# Substitutions in a nanobody against a DUF1330 domain-containing protein

The surface this nanobody covered on its target, a DUF1330 domain-containing protein, had two parts: a helical stretch with exposed hydrophobic side chains, and neighbouring strands bearing charged ones. All structures and binding outcomes here were computed, not measured.

Target sequence (possibly one domain of the protein): MSKAYWVSCYREISDPKKYASYIQLAIPAIAAGGGVFLARDVAAYAYEDGQQDRTIIIEFPDLESARATHDGEAYAAALEALGDGAVRDIRLVGGVSQA

Starting nanobody: EVQLVESGGGLVQAGDSLRLSCTASGRTYGIDAVAWFRQAPGKEREFVSVIRLDGGSTDYADSVRGRFSISADSAKNTVYLQMNSLKPEDTAVYYCAVTYPFSDSRHRNERWYAHWGQGTQVTVSS

This is the structural model for those sequences.
């Protein structure tokens, strides 16, 4: 099976305390789903409609595991903690096949 | 939750050095930066210094630049503030604080920090 990628592009973090609560729940939820962080920082460069804001890339074993993680109860608790504390563009995408 | 404990404060003479420590315990994963703030009697709490835990980049308030140095020891979950050439104007309660999303434009604003220590007193006599 091909790897899959959870890509989060932040547009704003308006409440750093809600973000802190989210991260404390989200990181273990992602790890439990088999996610491994490949990138987690403010974008060094932004082009066209890109924003120089936090950009996250998480690798999962497959698209099903990425989706199950996002839709699971552990991550739902993280989303509840986040509330309206950030605005994000999140996409789950399958990787390019290697064979 | 995360708990932060400052230590290393005390009474010293002008020109002396002190090293403050900020040790984190509990849920420490996800912390992006650690900062020191201080509050002198009758004044607002002000930014002193910050270090990003990934990559170690730092910033300092102009009043302490060149005299204070911030560093981190990830093995000990501890951030240090080395304070050299202390002046009576450095007398304050020093607080450490953490933020989960570092921001170049907001890291000097105390409202950007999610968790705070109880503070440690530094008194510099002339």
């Amino acid at each position: 099976m091909s790897k899959a990628y959870w890509v989060s592009c932040y547009r704003e973090i308006s409440d750093p305390k809600k973000y802190a609560s989210y991260i404390q729940l989200a990181i273990p939820a992602i790890a439990a789903g088999g996610g491994v962080f490949l990138a987690r920082d403010v974008a060094a460069y932004a082009y066209e409609d890109g924003q120089q804001d936090r950009t996250i890339i998480i690798e999962f074993p497959d698209l099903e595991s990425a989706r199950a993680t996002h839709d699971g109860e552990a991550y739902a608790a993280a989303l509840e903690a986040l509330g309206d504390g950030a605005v994000r563009d999140i996409r789950l995408v399958g990787g390019v096949s290697q064979a | 939750e995360v708990q932060l404990v400052e230590s290393g404060g005390g009474l010293v003479q002008a020109g002396d050095s002190l090293r403050l420590s900020c040790t984190a315990s509990g849920r420490t994963y996800g912390i992006d930066a650690v900062a020191w703030f201080r509050q002198a009697p009758g004044k607002e709490r002000e930014f002193v210094s910050v270090i990003r835990l990934d990559g170690g980049s730092t910033d300092y308030a102009d009043s302490v630049r060149g005299r204070f140095s911030i560093s981190a020891d990830s093995a000990k979950n501890t951030v240090y503030l080395q304070m050299n050439s202390l002046k009576p104007e450095d007398t304050a309660v020093y607080y450490c604080a953490v933020t989960y999303p570092f921001s170049d434009s907001r890291h000097r604003n105390e409202r950007w920090y999610a968790h705070w220590g109880q503070g440690t007193q530094v008194t510099v006599s002339s």

Numbering runs sequentially along each chain, not by an antibody scheme. Each mutant was built on, and compared with, the best design so far, called the reference.

## 1. Asp104 and His107

Changing aspartate 104 to tyrosine and histidine 107 to tyrosine gave a large predicted loss. Neither CDR3 residue had made steady target contact, and the mutant could not be placed reliably, so the contacts left the result unexplained.

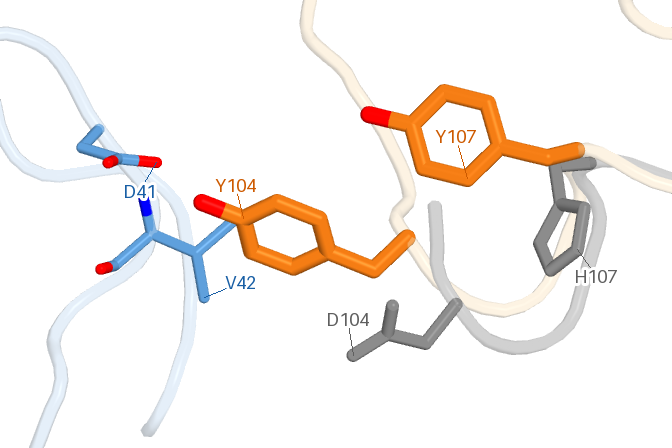
Both tyrosine substitutions laid onto the reference pose, with old side chains gray, new ones orange, and target Asp41 and Val42 blue. In every panel, a dashed line is a polar contact in that particular model; the text counts only contacts that most of the models share.

## 2. Arg27 and Phe102

With arginine 27 to methionine and phenylalanine 102 to leucine, predicted affinity fell. Arg27 in CDR1 had rested against target Gln24, while Phe102 in CDR3 only grazed target Arg54. The mutant's pose was uncertain, and either substitution could have been responsible.

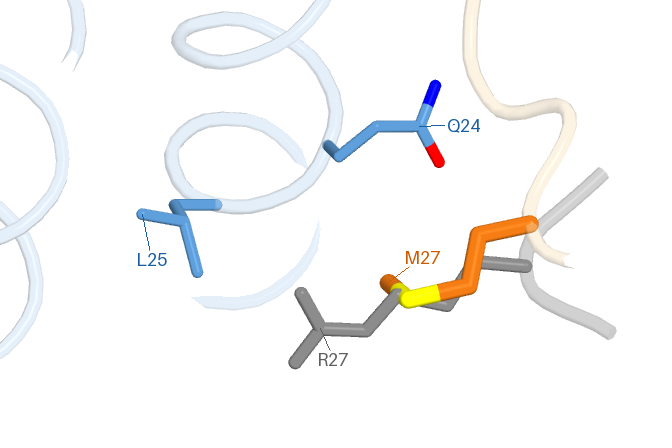
Arginine 27 to methionine beside target Gln24 and Leu25.

## 3. Trp112 and Tyr113

The predicted effect of tryptophan 112 to phenylalanine with tyrosine 113 to serine was strongly negative. In CDR3, Trp112 had covered target Ile13 and Pro16, and Tyr113 had brushed target Lys17. No dependable pose emerged, perhaps because the smaller side chains offered too little hydrophobic surface.

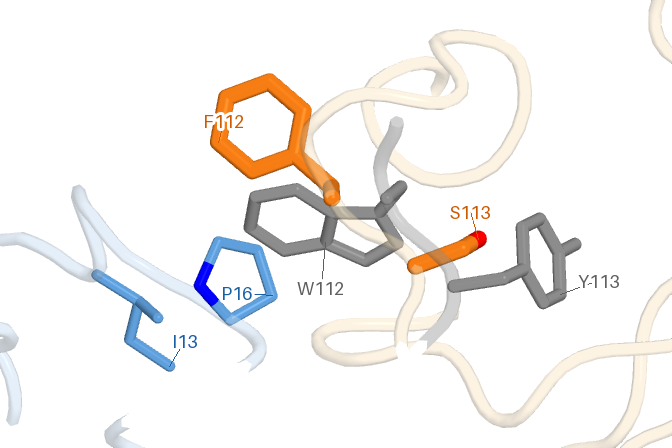
Tryptophan 112 to phenylalanine and tyrosine 113 to serine, with target Ile13 and Pro16.

## 4. Tyr100 and Trp112

Tyrosine 100 to valine plus tryptophan 112 to leucine was expected to hurt badly. Tyr100 in CDR3 had lain along the target helix at Tyr19, Ala20, Ile23 and Gln24, hydrogen bonding to the last. The mutant lacked a convincing pose, suggesting that these aliphatic residues could not replace both aromatics.

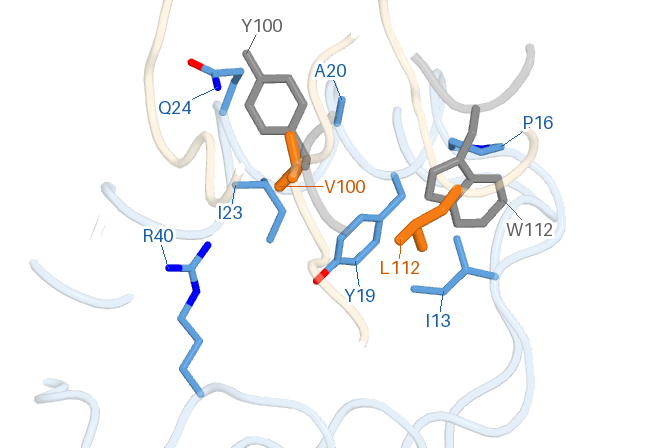
Tyrosine 100 to valine and tryptophan 112 to leucine, near target Ile13, Pro16, Tyr19 and Ile23.

## 5. Tyr100

Tyrosine 100 to glutamine alone lowered predicted affinity. Of the ring's target partners, glutamine kept only Tyr19. The pose shifted, and new salt bridges from binder Asp32 and Arg106 to target Arg40 and Asp53, respectively, apparently could not repay the lost packing.

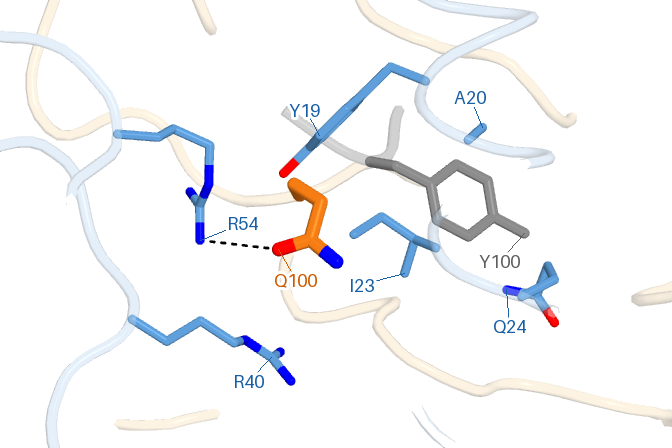
Tyrosine 100 to glutamine against target Tyr19, Ala20, Ile23 and Gln24.

## 6. Ile31 and Asp54

Isoleucine 31 to methionine with aspartate 54 to arginine left predicted affinity about the same. Position 31 in CDR1 made no steady contact either way. The new CDR2 arginine hydrogen bonded to the backbone of target Arg40, which the aspartate had not, but the starting design remained the reference.

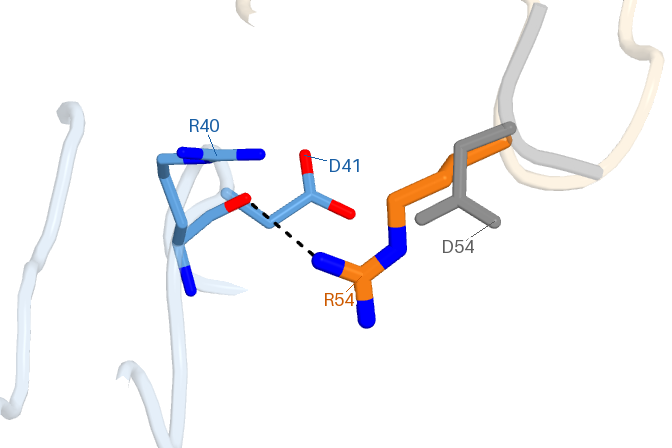
Binder aspartate 54 to arginine beside target Arg40 and Asp41.

## 7. Arg52 and Arg106

A large predicted loss followed arginine 52 to lysine and arginine 106 to valine. Arg52 in CDR2 had formed a salt bridge with target Asp41, and Arg106 in CDR3 a hydrogen bond to the target's Ile13 backbone. Lysine keeps the charge but lacks arginine's forked hydrogen-bonding group; with two substitutions and no trustworthy pose, the cause stayed open.

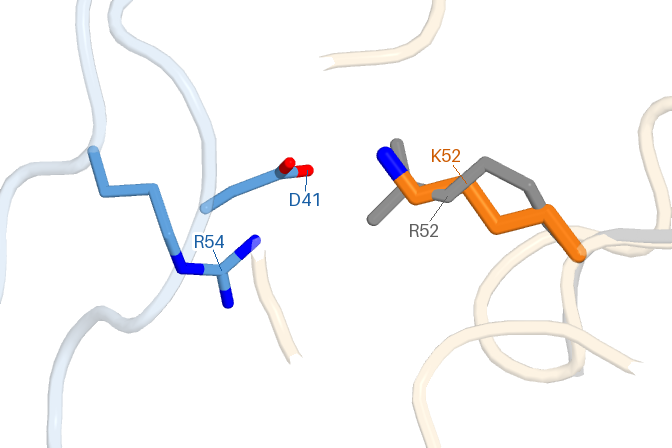
Arginine 52 to lysine laid onto the reference pose, with target Asp41 and Arg54.

## 8. Asp32

Aspartate 32 to glutamate raised predicted affinity. This CDR1 acid had paired with target Arg54 alone and now bridged both Arg40 and Arg54, probably through the reach of its extra methylene. Binder Pro101 also gained packing against target Arg54, and binder Arg52 no longer sat close to that like charge. Glu32 was carried forward.

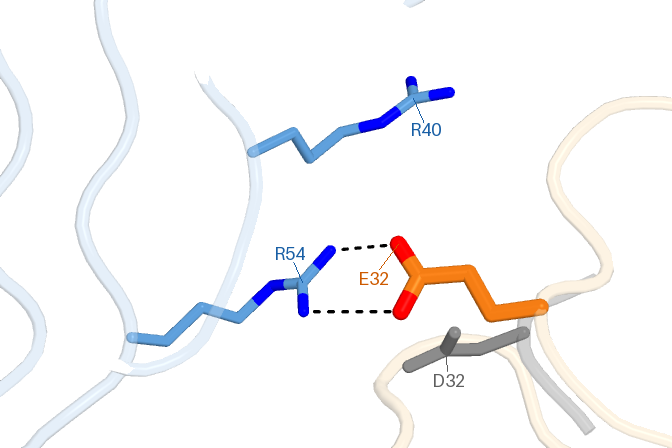
Aspartate 32 to glutamate with target Arg40 and Arg54.

## 9. Phe102

On changing phenylalanine 102 to isoleucine, predicted affinity fell sharply. The ring had only skimmed target Val42 and Arg54, too little to explain why the mutant had no reliable pose. It may have supported the shape of CDR3.

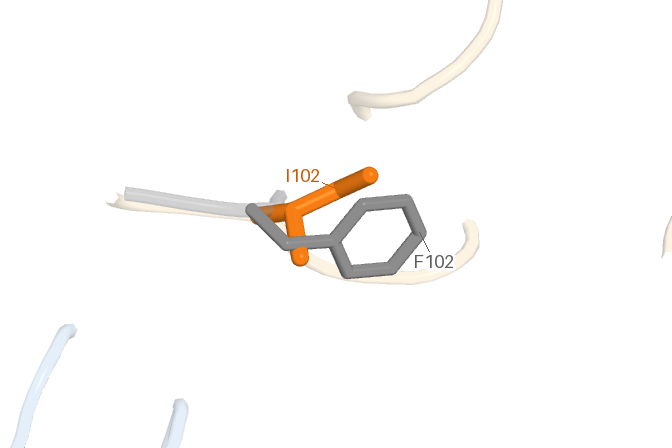
Phenylalanine 102 to isoleucine, with no target residue close enough to draw.

## 10. Thr28 and Pro101

Threonine 28 to asparagine with proline 101 to asparagine produced a predicted gain. Asn28 in CDR1 lightly touched target Gln24, where threonine had made no steady contact, and Asn101 kept proline's packing against target Ile13, Tyr19 and Arg54.

Hydrogen bonds appeared from the binder's Tyr29 backbone to target Gln24 and from binder Arg111 to the target's Ser14 backbone. Meanwhile, binder Tyr100 let go of target Gln24, and binder Arg106 lost its bond to target Ile13. The loops seemed to have resettled, though neither substitution could be credited alone. Both entered the reference.

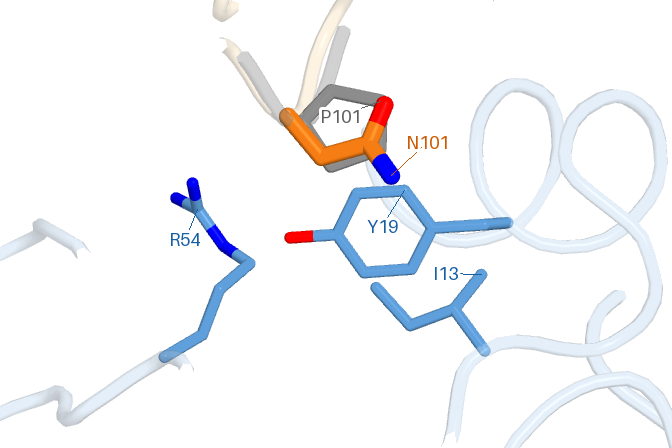
Proline 101 to asparagine among target Ile13, Tyr19 and Arg54.

## 11. Tyr29 and Ile31

For tyrosine 29 to phenylalanine with isoleucine 31 to proline, the predicted effect was positive. Phe29 retained the backbone hydrogen bond to target Gln24 and the packing against Gln24, Ile27 and Pro28, so the hydroxyl looked dispensable. Position 31 still made no steady contact, and binder Ala114 left target Lys17. The contacts did not explain the gain, though proline may have stiffened CDR1. Both substitutions were kept.

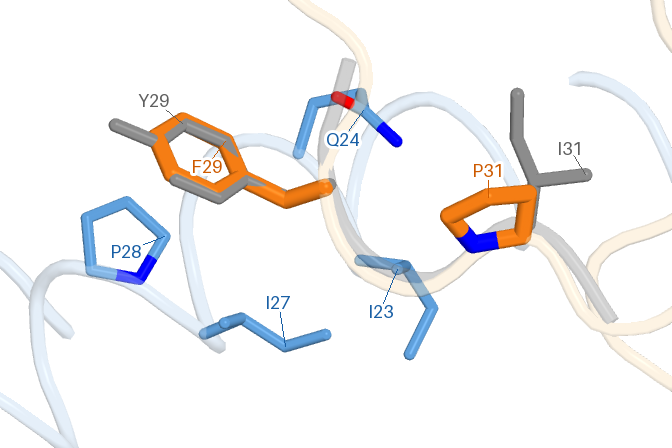
Tyrosine 29 to phenylalanine and isoleucine 31 to proline, with target Gln24, Ile27 and Pro28.

## 12. Phe29 and Phe102

Phenylalanine 29 to glycine and phenylalanine 102 to isoleucine brought a heavy predicted loss. Glycine scarcely reached the target helix, while Ile102 kept the backbone hydrogen bond that Phe102 by now made to target Arg54. Lost helix packing probably mattered, but Ile102 alone had already been costly in mutant 9.

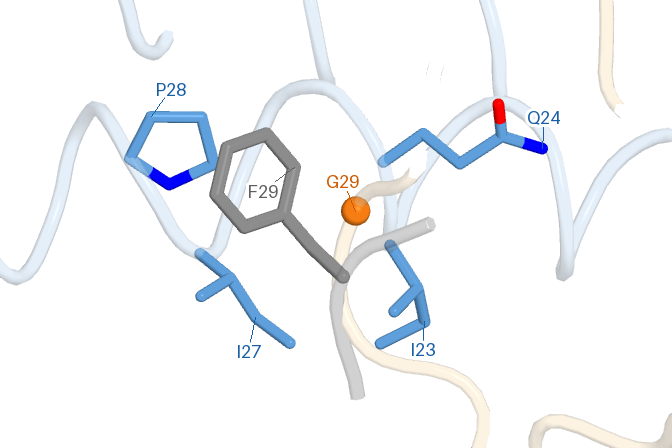
Phenylalanine 29 to glycine facing target Ile23, Gln24, Ile27 and Pro28.

## 13. Tyr100 and Phe102

Predicted affinity dropped steeply with tyrosine 100 to phenylalanine and phenylalanine 102 to lysine. In the reference, their backbones had bonded to target Arg40 and Arg54, respectively; the mutant's placement was unresolved. Lysine near those arginines may have been repelled, though neutral replacements at 102 had also fared poorly.

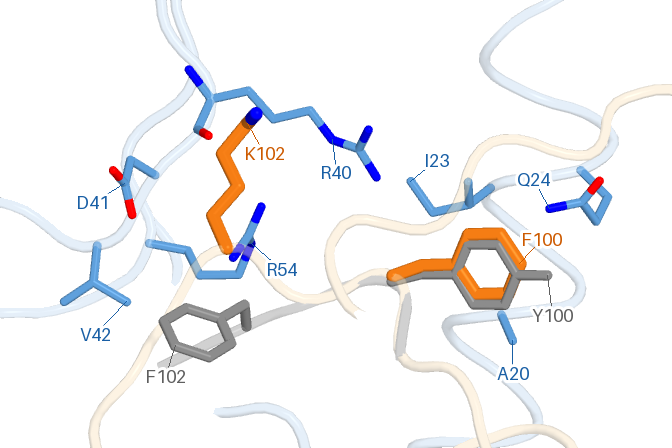
Tyrosine 100 to phenylalanine and phenylalanine 102 to lysine laid onto the reference pose, near target Ile23, Arg40 and Arg54.

## 14. Tyr100 and Trp112

Tyrosine 100 to leucine with tryptophan 112 to isoleucine had a strongly negative predicted effect. Leucine still met target Tyr19, Ala20 and Ile23, but its backbone bonded to target Arg54 instead of Arg40. Ile112 lost target Ile13 and hardly reached Pro16. Binder Gly30 and Glu32 also released target Arg40, suggesting that the disturbance spread to CDR1.

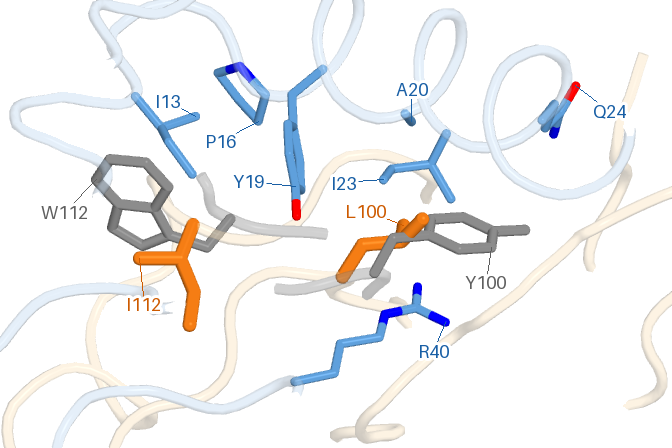
Tyrosine 100 to leucine and tryptophan 112 to isoleucine, with target Ile13, Pro16, Tyr19 and Arg40.

## 15. Phe102

By itself, phenylalanine 102 to glutamine was expected to hurt greatly. The backbone bond to target Arg54 disappeared, as did the Gly30 hydrogen bond and Glu32 packing with target Arg40, and Tyr100's contact with target Ile23. Such scattered losses fitted a structural role for the ring.

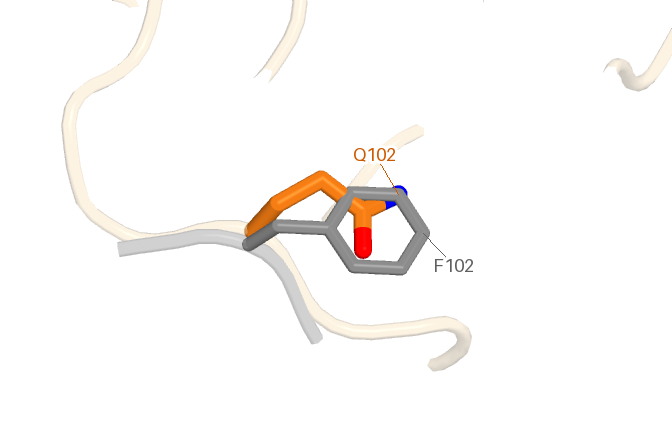
Phenylalanine 102 to glutamine, with no target residue within drawing range.

## 16. Asn28 and Tyr100

Combining asparagine 28 to arginine with tyrosine 100 to phenylalanine caused a large predicted loss. Asn28 had only grazed target Gln24, whereas Tyr100 had covered the helix. No credible pose remained. Both Phe100 mutants fared badly, hinting that the hydroxyl mattered, but neither isolated it.

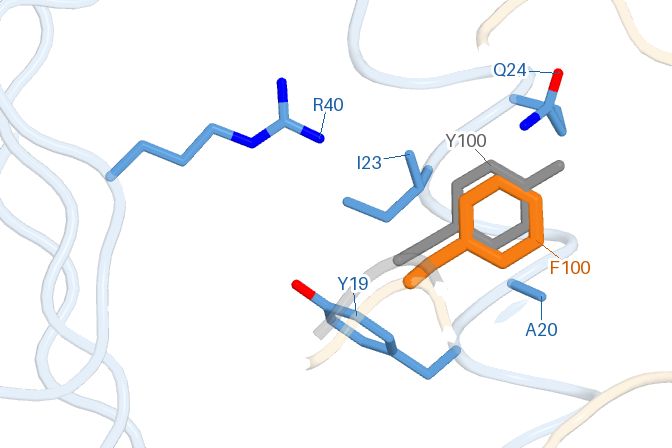
Tyrosine 100 to phenylalanine beside target Tyr19, Ala20, Ile23 and Arg40.

## 17. Phe29 and Glu32

Phenylalanine 29 to asparagine with glutamate 32 to aspartate reduced predicted affinity. Asn29 added a hydrogen bond to the target's Gln24 backbone but lost target Pro28. Asp32 kept both salt bridges yet stopped packing against target Arg40, so glutamate's advantage may have involved packing more than reach. Binder Tyr100 also lost its contacts with target Ile23 and Arg40.

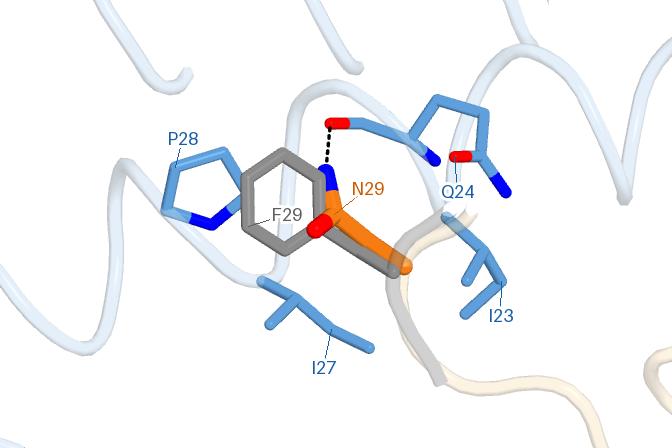
Phenylalanine 29 to asparagine against target Gln24, Ile27 and Pro28.

## What the predictions favored

Mutant 11 was the best design, with predicted binding far better than the start. It carried Asn28, Phe29, Pro31, Glu32 and Asn101.

Final sequence: EVQLVESGGGLVQAGDSLRLSCTASGRNFGPEAVAWFRQAPGKEREFVSVIRLDGGSTDYADSVRGRFSISADSAKNTVYLQMNSLKPEDTAVYYCAVTYNFSDSRHRNERWYAHWGQGTQVTVSS

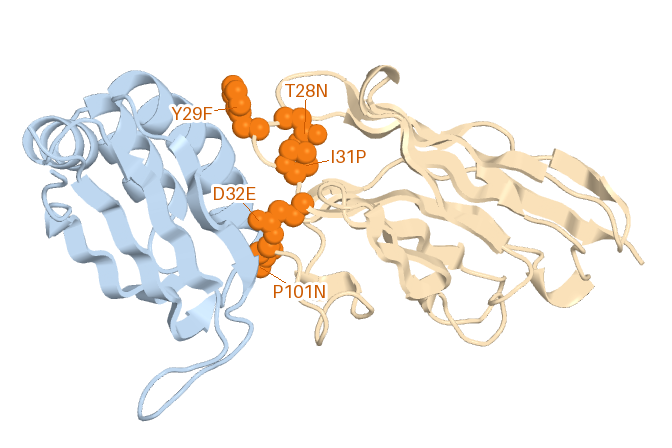
The final complex, with the target pale blue, the binder pale orange and side chains differing from the start as orange spheres.

On the hydrophobic surface, the predictions favored large aromatics: Phe29 against target Gln24, Ile27 and Pro28, Tyr100 against target Tyr19, Ala20 and Ile23, and Trp112 over target Ile13 and Pro16. Binder Asn101 and Arg111 added contacts around them.

On the strands, they favored complementary charges, with Glu32 engaging target Arg40 and Arg54, and Arg52 pairing with target Asp41. The binder backbone at Gly30, Tyr100 and Phe102 also held those two target arginines.

They argued against replacing Phe102, however slight its side-chain contacts looked, and against shrinking the aromatics at 29, 100 and 112, although only 100 among those three was changed alone. Extra polar contacts did not rescue the mutants that gave up this aromatic packing.